Editing a minibinder against ribonuclease VapC

The target is the bacterial ribonuclease VapC.

Target sequence: MIVADSNLIAYLLIPGDKSALADEVLLKDADWAVPLICRSEIRNILTLYMRHEGMSLAQARRTMEQAEVLWSSREFAVPSNDVLELTFHHNITAYDGEFVVLAKQLGVPFVTFDKPVRKAFPTLAITAEVFLNP

Starting binder sequence: SEDEVRIAKLLMIVYASDLRKAIANGEPVKKPKAQLAKTLRDYLGVPEDVSDEEFAERKKIAKEVTAGADVPDGLYDELRKNPGAAEAFVNQ

The predicted pose of the binder on its target:
């Protein structure tokens, strides 16, 4: 099991240069968990694609459905106090804090491309490349 | 499209894994079976009525992906032929 960041999910579901990398992560471990904030982050990514990349509303709806299918039964709430304690001690966003708290709770890697998060949590938060080639 | 086929394959992999886990843990299998049957139909191109040649190629991959998930050997063909095949698989 891994916790997947929203960009990794977007790379999987929105065809582009990093889709092949995201496919390899899924093939190695098909068990992707996400915090509740991931849902809002995917909606924001799709909104930007509709505004700037020519994605139709129909395409955005289809992609959102695929994301929801992908994390089905592996979407979790995290305790607000755990997120606040984390962001009190580390210079990361509360949004990233939800992903980190979830990965700590589940005892699994957080696969992310975010440099500030990987710097703050170098053992827990790893890139897709590190996950594939430990 | 090619990307739709790729994504359908990936979702089939996810639900094959979920069904194998449910079997291994002695957990209820009806929901994992229903999810897998849906993604199998999508990957096999049943709604698109793909050619026999394309179906045979997708069937080969689907059998590899669903190995160890207690999927009957005849299910792939039955999903193409019979509208009730998915429900029968779920209720086994």
């Amino acid at each position: 099991m891994i916790v997947a960041d929203s960009n990794l999910i977007a790379y999987l579901l929105i065809p582009g240069d990093k889709s092949a990398l995201a496919d390899e992560v899924l093939l190695k471990d098909a068990d992707w968990a996400v915090p509740l904030i991931c849902r809002s982050e995917i909606r924001n990514i799709l909104t930007l694609y509709m505004r700037h990349e020519g994605m139709s509303l129909a395409q955005a709806r289809r992609t959102m459905e695929q994301a929801e299918v992908l994390w089905s039964s592996r979407e979790f709430a995290v305790p607000s106090n755990d997120v606040l304690e984390l962001t009190f001690h580390h210079n990361i966003t509360a949004y990233d804090g939800e992903f980190v708290v979830l990965a700590k709770q589940l005892g699994v890697p957080f696969v992310t491309f975010d440099k500030p998060v990987r710097k703050a949590f170098p053992t827990l938060a790893i890139t897709a490349e590190v996950f594939l080639n430990p | 499209s090619e990307d739709e086929v790729r994504i359908a394959k990936l979702l089939m992999i996810v639900y094959a894994s979920d069904l194998r886990k449910a079997i291994a843990n002695g957990e209820p299998v009806k929901k994992p079976k229903a999810q897998l049957a849906k993604t199998l139909r999508d990957y096999l191109g049943v709604p698109e009525d793909v050619s026999d040649e394309e179906f045979a190629e997708r069937k080969k991959i689907a059998k590899e992906v669903t190995a160890g998930a207690d999927v009957p050997d005849g299910l792939y063909d039955e999903l193409r032929k019979n509208p009730g095949a998915a429900e029968a698989f779920v209720n086994q």

All structures and binding effects described here are computed, not measured.

The first candidate carries K9Y and S17N, both in the binder's first helix. K9 has no steady contact with the target, and S17 only grazes target A30. Binding by this variant is predicted to far surpass that of the starting design, so it becomes the incumbent. Y9 also lacks a steady partner and N17 still just grazes A30, while binder L10 trades target L12 for L27. The edits may help the helix settle, but their own contacts do not explain the gain.

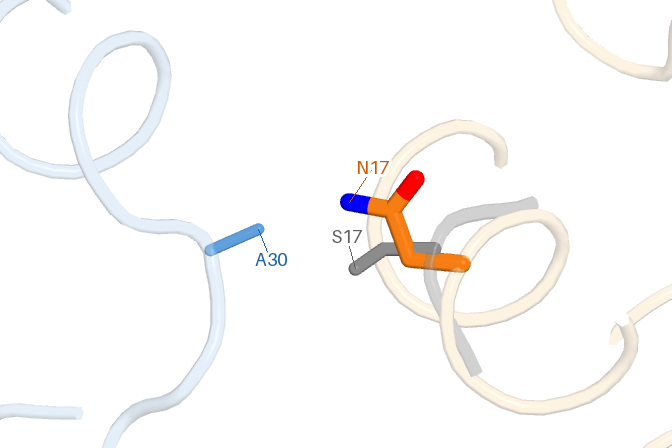
S17N beside target A30, with the old side chain in gray, the new one in orange and target residues in blue. Only one of the repeated predictions is pictured each time, with dashes for its possible hydrogen bonds; the description keeps to bonds found in a majority of the models.

Next come N17D, at the light contact with target A30, and D42E, in the second helix, where D42 forms a salt bridge with target R62. The pair appears to impair predicted binding severely, and the incumbent stays. Both contacts survive, leaving the loss unexplained. One possibility is that a new negative charge at position 17 is unwelcome near target D31.

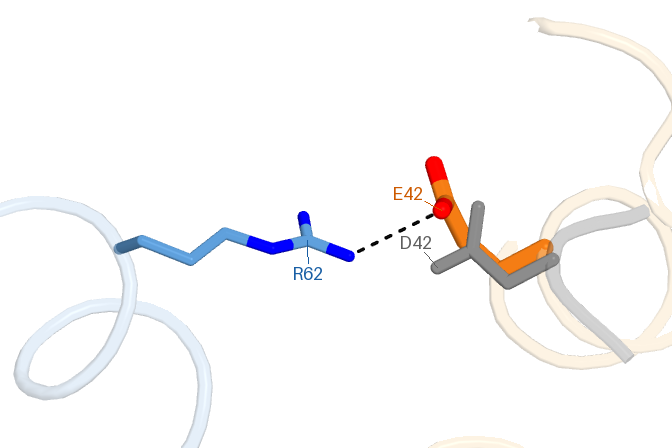
D42E with target R62.

R6K and L11M alter the first helix. R6 hydrogen-bonds to the backbone of target L12 and lies against target D23, forming a salt bridge; L11 rests on target V69 and L70. In this variant, the predicted interaction is greatly weakened, and both edits are dropped. The binder has no reliable placement on the target. Lysine keeps the charge but lacks arginine's broad hydrogen-bonding group, and methionine is more flexible than leucine, so either could be responsible.

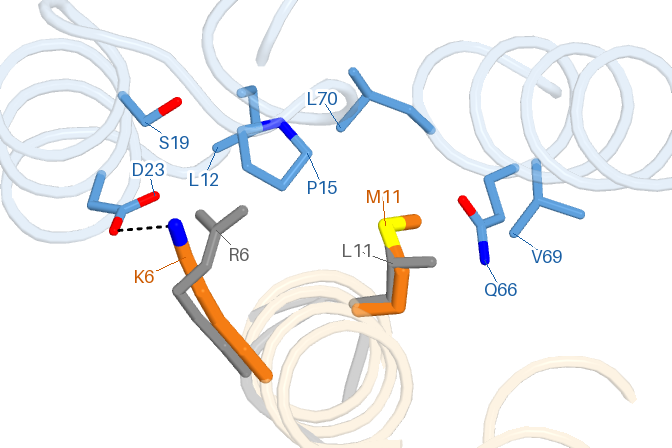
R6K and L11M with target L12, D23, V69 and L70 among the surrounding residues.

The next candidate pairs Y9I with K31Y. Y9 has no steady partner, while K31, in the second helix, hydrogen-bonds to target S73. Once these edits are introduced, the modelled interaction weakens sharply, and the incumbent stands. Neither new residue holds a contact, and the binder shifts: its N17 settles against target A30, but E4 loses a salt bridge with target R62 and Y15 lets go of target V69. Removing the lysine's polar link may contribute, though Y9I could matter too.

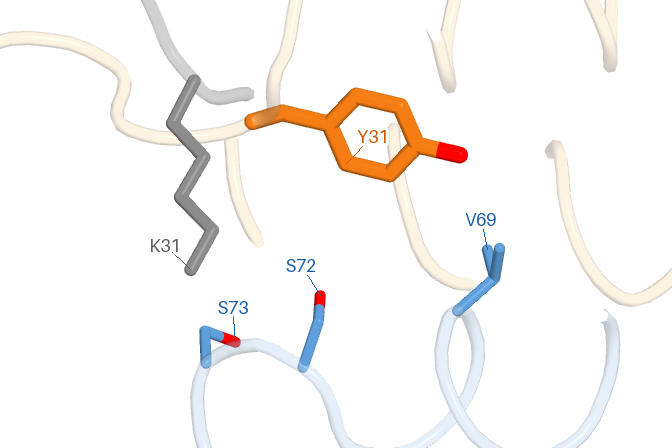
K31Y with target V69, S72 and S73.

I13V and Y15R return to the first helix. I13 brushes target L27 and A30; Y15 lies against target V69 and hydrogen-bonds to its backbone. Predicted binding by this variant surpasses that of the incumbent, and both edits carry forward. V13 has no steady contact. R15 keeps both interactions with V69 and adds a hydrogen bond to the backbone of target S72, while binder L11 gains target Q66. These additions may outweigh R15's closeness to the like-charged target R74, although the share due to I13V is unknown.

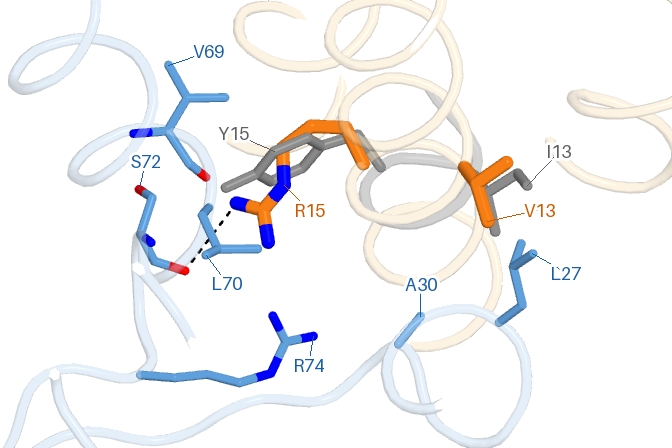
Y15R and I13V with target L27, A30, V69, L70, S72 and R74.

Y9Q and V14A follow. In the incumbent, Y9 lightly touches target L27 and V14 sits against target L26. The pair appears to impair modelled binding heavily and is set aside. Q9 has no steady contact, and A14 meets target A30 instead of L26. Binder R15 gains a hydrogen bond to the A30 backbone and K31 leans on target S73, but L11 and R15 both stop resting on target V69. Alanine is plausibly too small to maintain the hydrophobic fit, though both replacements of Y9 so far also accompany losses.

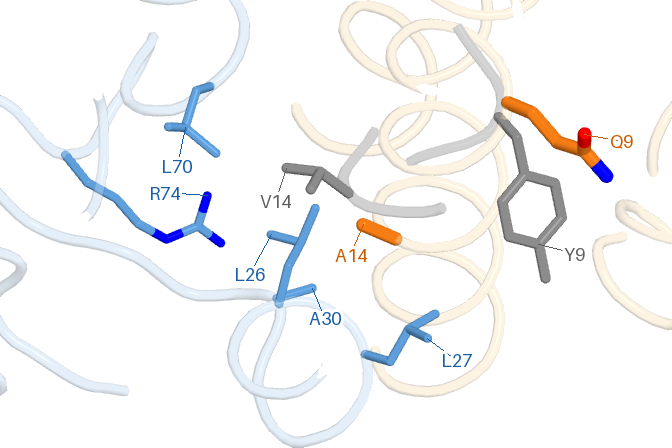
V14A and Y9Q with target L26, L27, A30, L70 and R74.

S51D lies in a binder loop and K81D in the fourth helix, and neither original residue has a steady target contact. In this variant, the predicted interaction is essentially preserved, and the incumbent is retained. Neither aspartate finds a partner, which suggests that added negative charge matters little at these sites outside the interface.

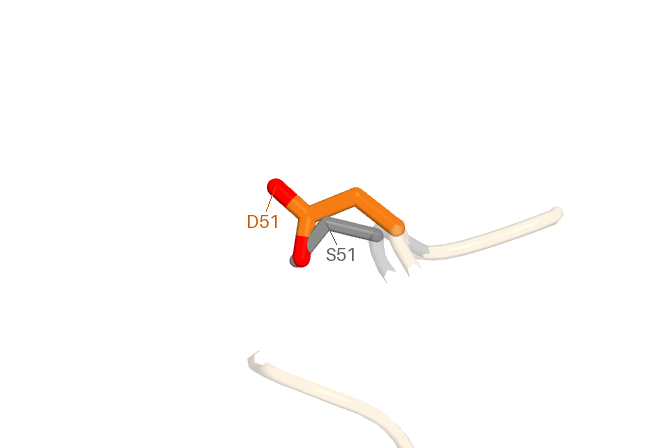
S51D, with no target residue close enough to be drawn.

L10M and L11S replace adjacent leucines in the first helix. L10 nestles against target D23, L26 and L27, and L11 against target Q66, V69 and L70. Once both edits are in, the computed interaction weakens drastically, and the leucines stay. No dependable bound arrangement emerges. Small, polar serine would leave hydrophobic surface uncovered, and methionine may fit less snugly than branched leucine.

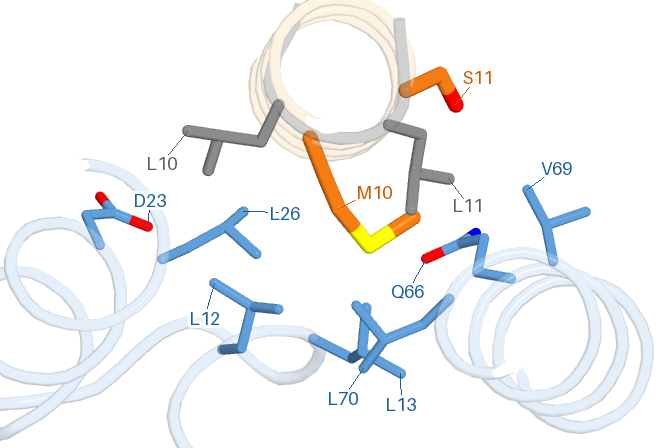
L10M and L11S with target L12, L13, D23, L26, Q66, V69 and L70.

The next edits are R6Y and Q35H. R6 engages target D23 and the L12 backbone, while Q35, in the second helix, hydrogen-bonds to target S72. Binding by this variant is predicted to trail far behind that of the incumbent, which remains in place. The binder's position becomes uncertain. Tyrosine cannot form the salt bridge with D23, a likely cost, and histidine may not reproduce glutamine's bond.

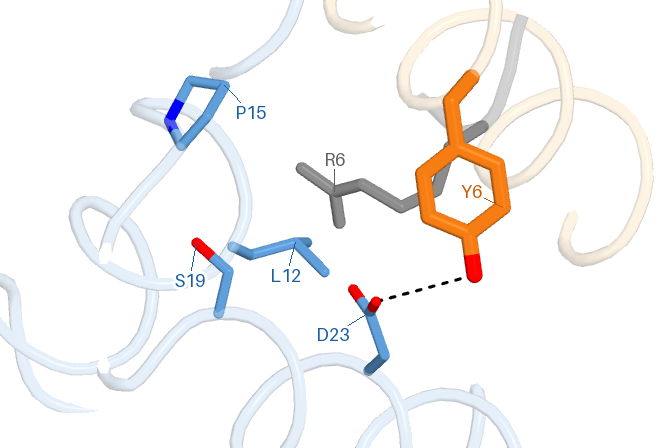
R6Y with target L12, P15, S19 and D23.

D3N and L10F sit early in the first helix, where D3 rests on target P15 and L10 on target D23, L26 and L27. These edits appear to impair predicted binding, and neither is kept. Both new residues retain the old partners. Binder E4 gains a hydrogen bond to target Q66, while Q35 loses its bond to target S72. The bulkier ring may nudge the binder, or the lost charge at position 3 may matter.

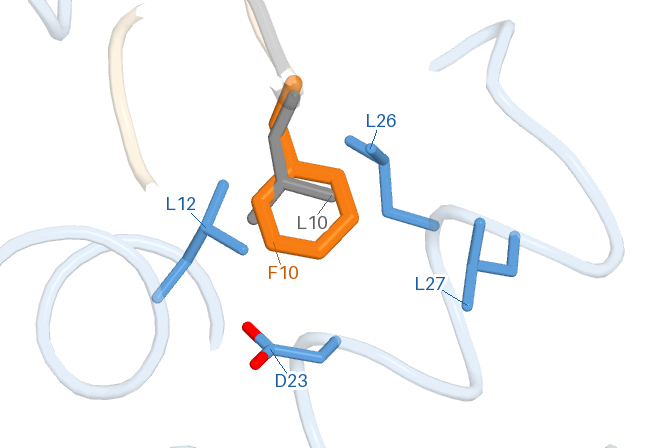
L10F with target L12, D23, L26 and L27.

R15T is combined with K31R. R15 lies on target V69 and bonds to the backbones of V69 and S72, while K31 now only skims target S72 and S73. In this variant, the modelled interaction is much weakened, and the incumbent holds. No clear binding position is found. Threonine may be too short to cover V69, and its branching near the backbone suits helices poorly, but K31R cannot be excluded.

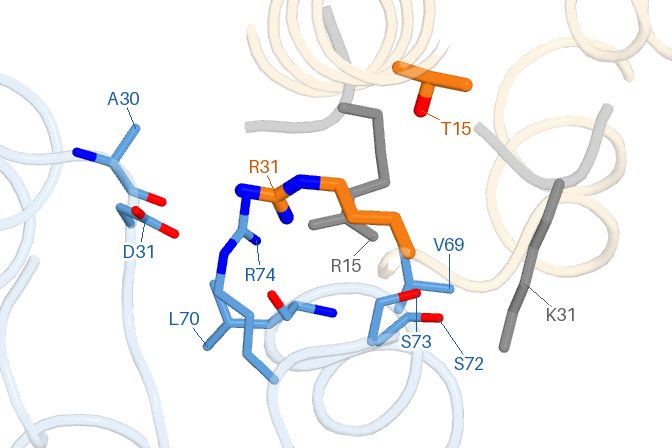
K31R and R15T, laid onto the incumbent's pose, near target V69, S72, S73 and R74.

V14D and D18F change residues a helical turn apart. V14 touches target L26, and D18 forms a salt bridge with target R74. Once they are introduced, the predicted interaction weakens greatly, so neither carries forward. The binder cannot be placed with confidence. Both edits plausibly mismatch the surface, one pressing a charge against a leucine and the other removing an arginine's acidic partner.

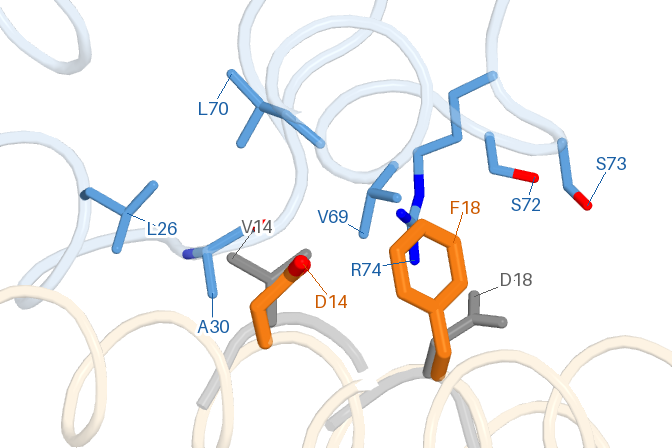
V14D and D18F, laid onto the incumbent's pose, near target L26, A30, L70 and R74.

D18N and Q35M alter the binder's salt bridge to target R74 and its hydrogen bond to target S72, respectively. Predicted binding by this variant falls far short of the incumbent's, and the edits are discarded. Again the bound arrangement is unresolved. Asparagine has aspartate's shape without its charge, so the charge may be what counts, though methionine also gives up glutamine's hydrogen-bonding amide.

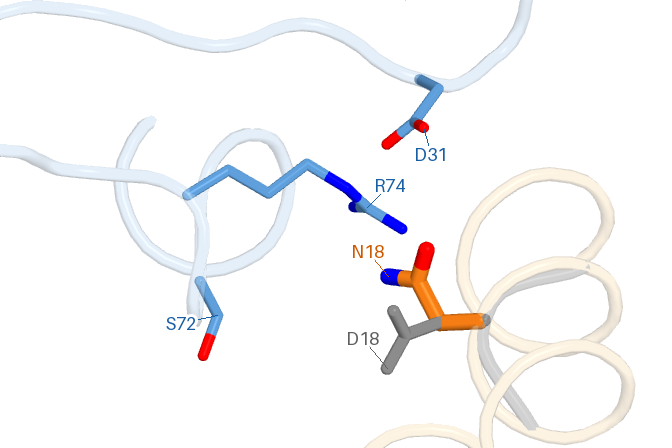
D18N, laid onto the incumbent's pose, with target D31, S72 and R74.

I7W and L11N come next. I7 fits against target L13 and Q66, and L11 against target Q66, V69 and L70. The combination appears to impair computed binding badly, leaving the incumbent unchanged. No convincing complex forms in the model. Tryptophan may be too large for the isoleucine's space, while asparagine brings a polar group to a largely hydrophobic patch.

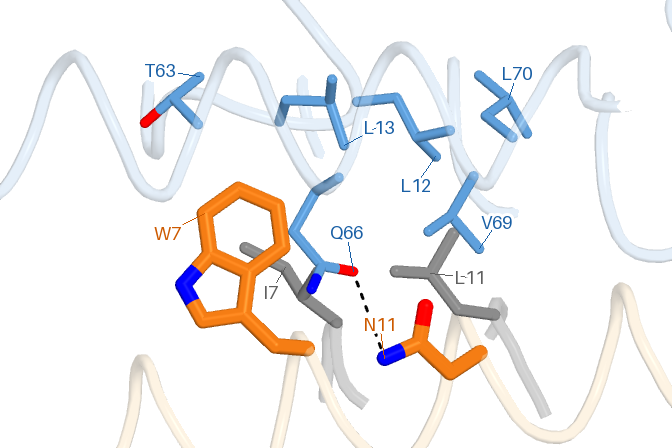
I7W and L11N with target L12, L13, T63, Q66, V69 and L70.

R6Y returns, now with R15D. R6 holds target D23 and the L12 backbone, and R15 contacts target V69 and S72, close to R74. In this variant, the predicted interaction is severely weakened, and the incumbent keeps its place. The binder has no settled position. Aspartate might attract R74 but offers little to cover V69. Since R6Y also featured in an earlier large loss, the effect of R15D itself is unclear.

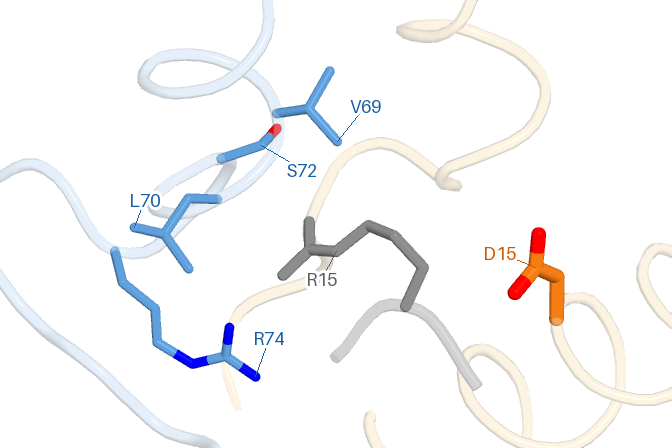
R15D, laid onto the incumbent's pose, with target V69, L70, S72 and R74.

R15L is paired with P47D. R15 rests on target V69 and bonds to the V69 and S72 backbones, near the like-charged R74; P47, in a binder loop, has no steady contact. Once these edits are introduced, the predicted interaction strengthens, and this candidate becomes the incumbent. L15 lies against V69 without the hydrogen bonds, binder L11 loses its V69 contact, and D47 finds no partner. Leucine may help by covering V69 with no repulsion from R74, which would make those bonds dispensable, although P47D may contribute indirectly.

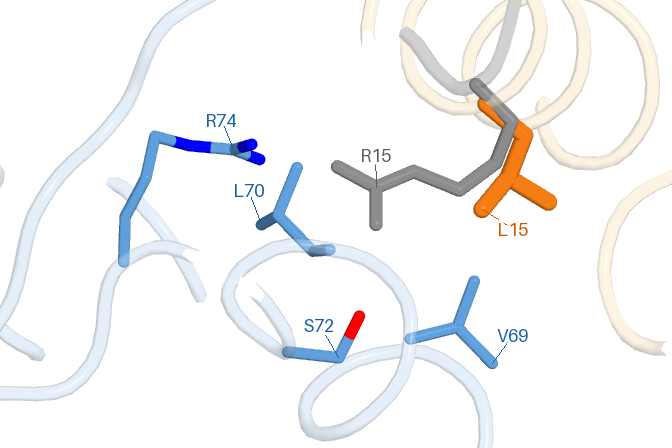
R15L with target V69, L70, S72 and R74.

This last incumbent is the best design overall. It differs from the start by K9Y, I13V, Y15L, S17N and P47D, and is predicted to bind far better, with a confidently modelled interface.

Final binder sequence: SEDEVRIAYLLMVVLANDLRKAIANGEPVKKPKAQLAKTLRDYLGVDEDVSDEEFAERKKIAKEVTAGADVPDGLYDELRKNPGAAEAFVNQ

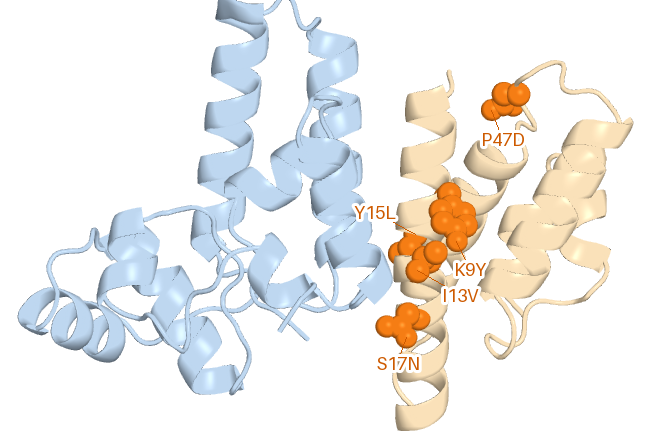
The whole final complex, with the target in pale blue, the binder in pale orange and side chains that differ from the start as orange spheres.

The predictions favor a binder whose first helix presents medium-sized aliphatic side chains: I7 against target L13 and Q66, L10 against L12, D23, L26 and L27, L11 against Q66 and L70, and V14 against L26 and L70. Position 15 appears to need enough nonpolar reach to cover target V69, which tyrosine, arginine and leucine all supply, with leucine in the best design.

Around this core, the predictions favor arginine at binder position 6 for target D23 and the L12 backbone, an acid at 18 for target R74, and glutamine at 35 for target S72. Binder E4, K21 and K38 add salt bridges to target R62, D31 and E65, respectively, and D3 rests on target P15. Y9 and N17 are worth retaining, though their contacts do not show why, while positions 51 and 81 tolerate aspartate.

The predictions disfavor small, polar or bulky aromatic replacements in the aliphatic core, short polar residues at 15, and loss of R6 or D18. Even conservative swaps, such as arginine to lysine or leucine to methionine, feature in large predicted losses. Because every candidate carries paired edits, these preferences for individual positions remain inferences.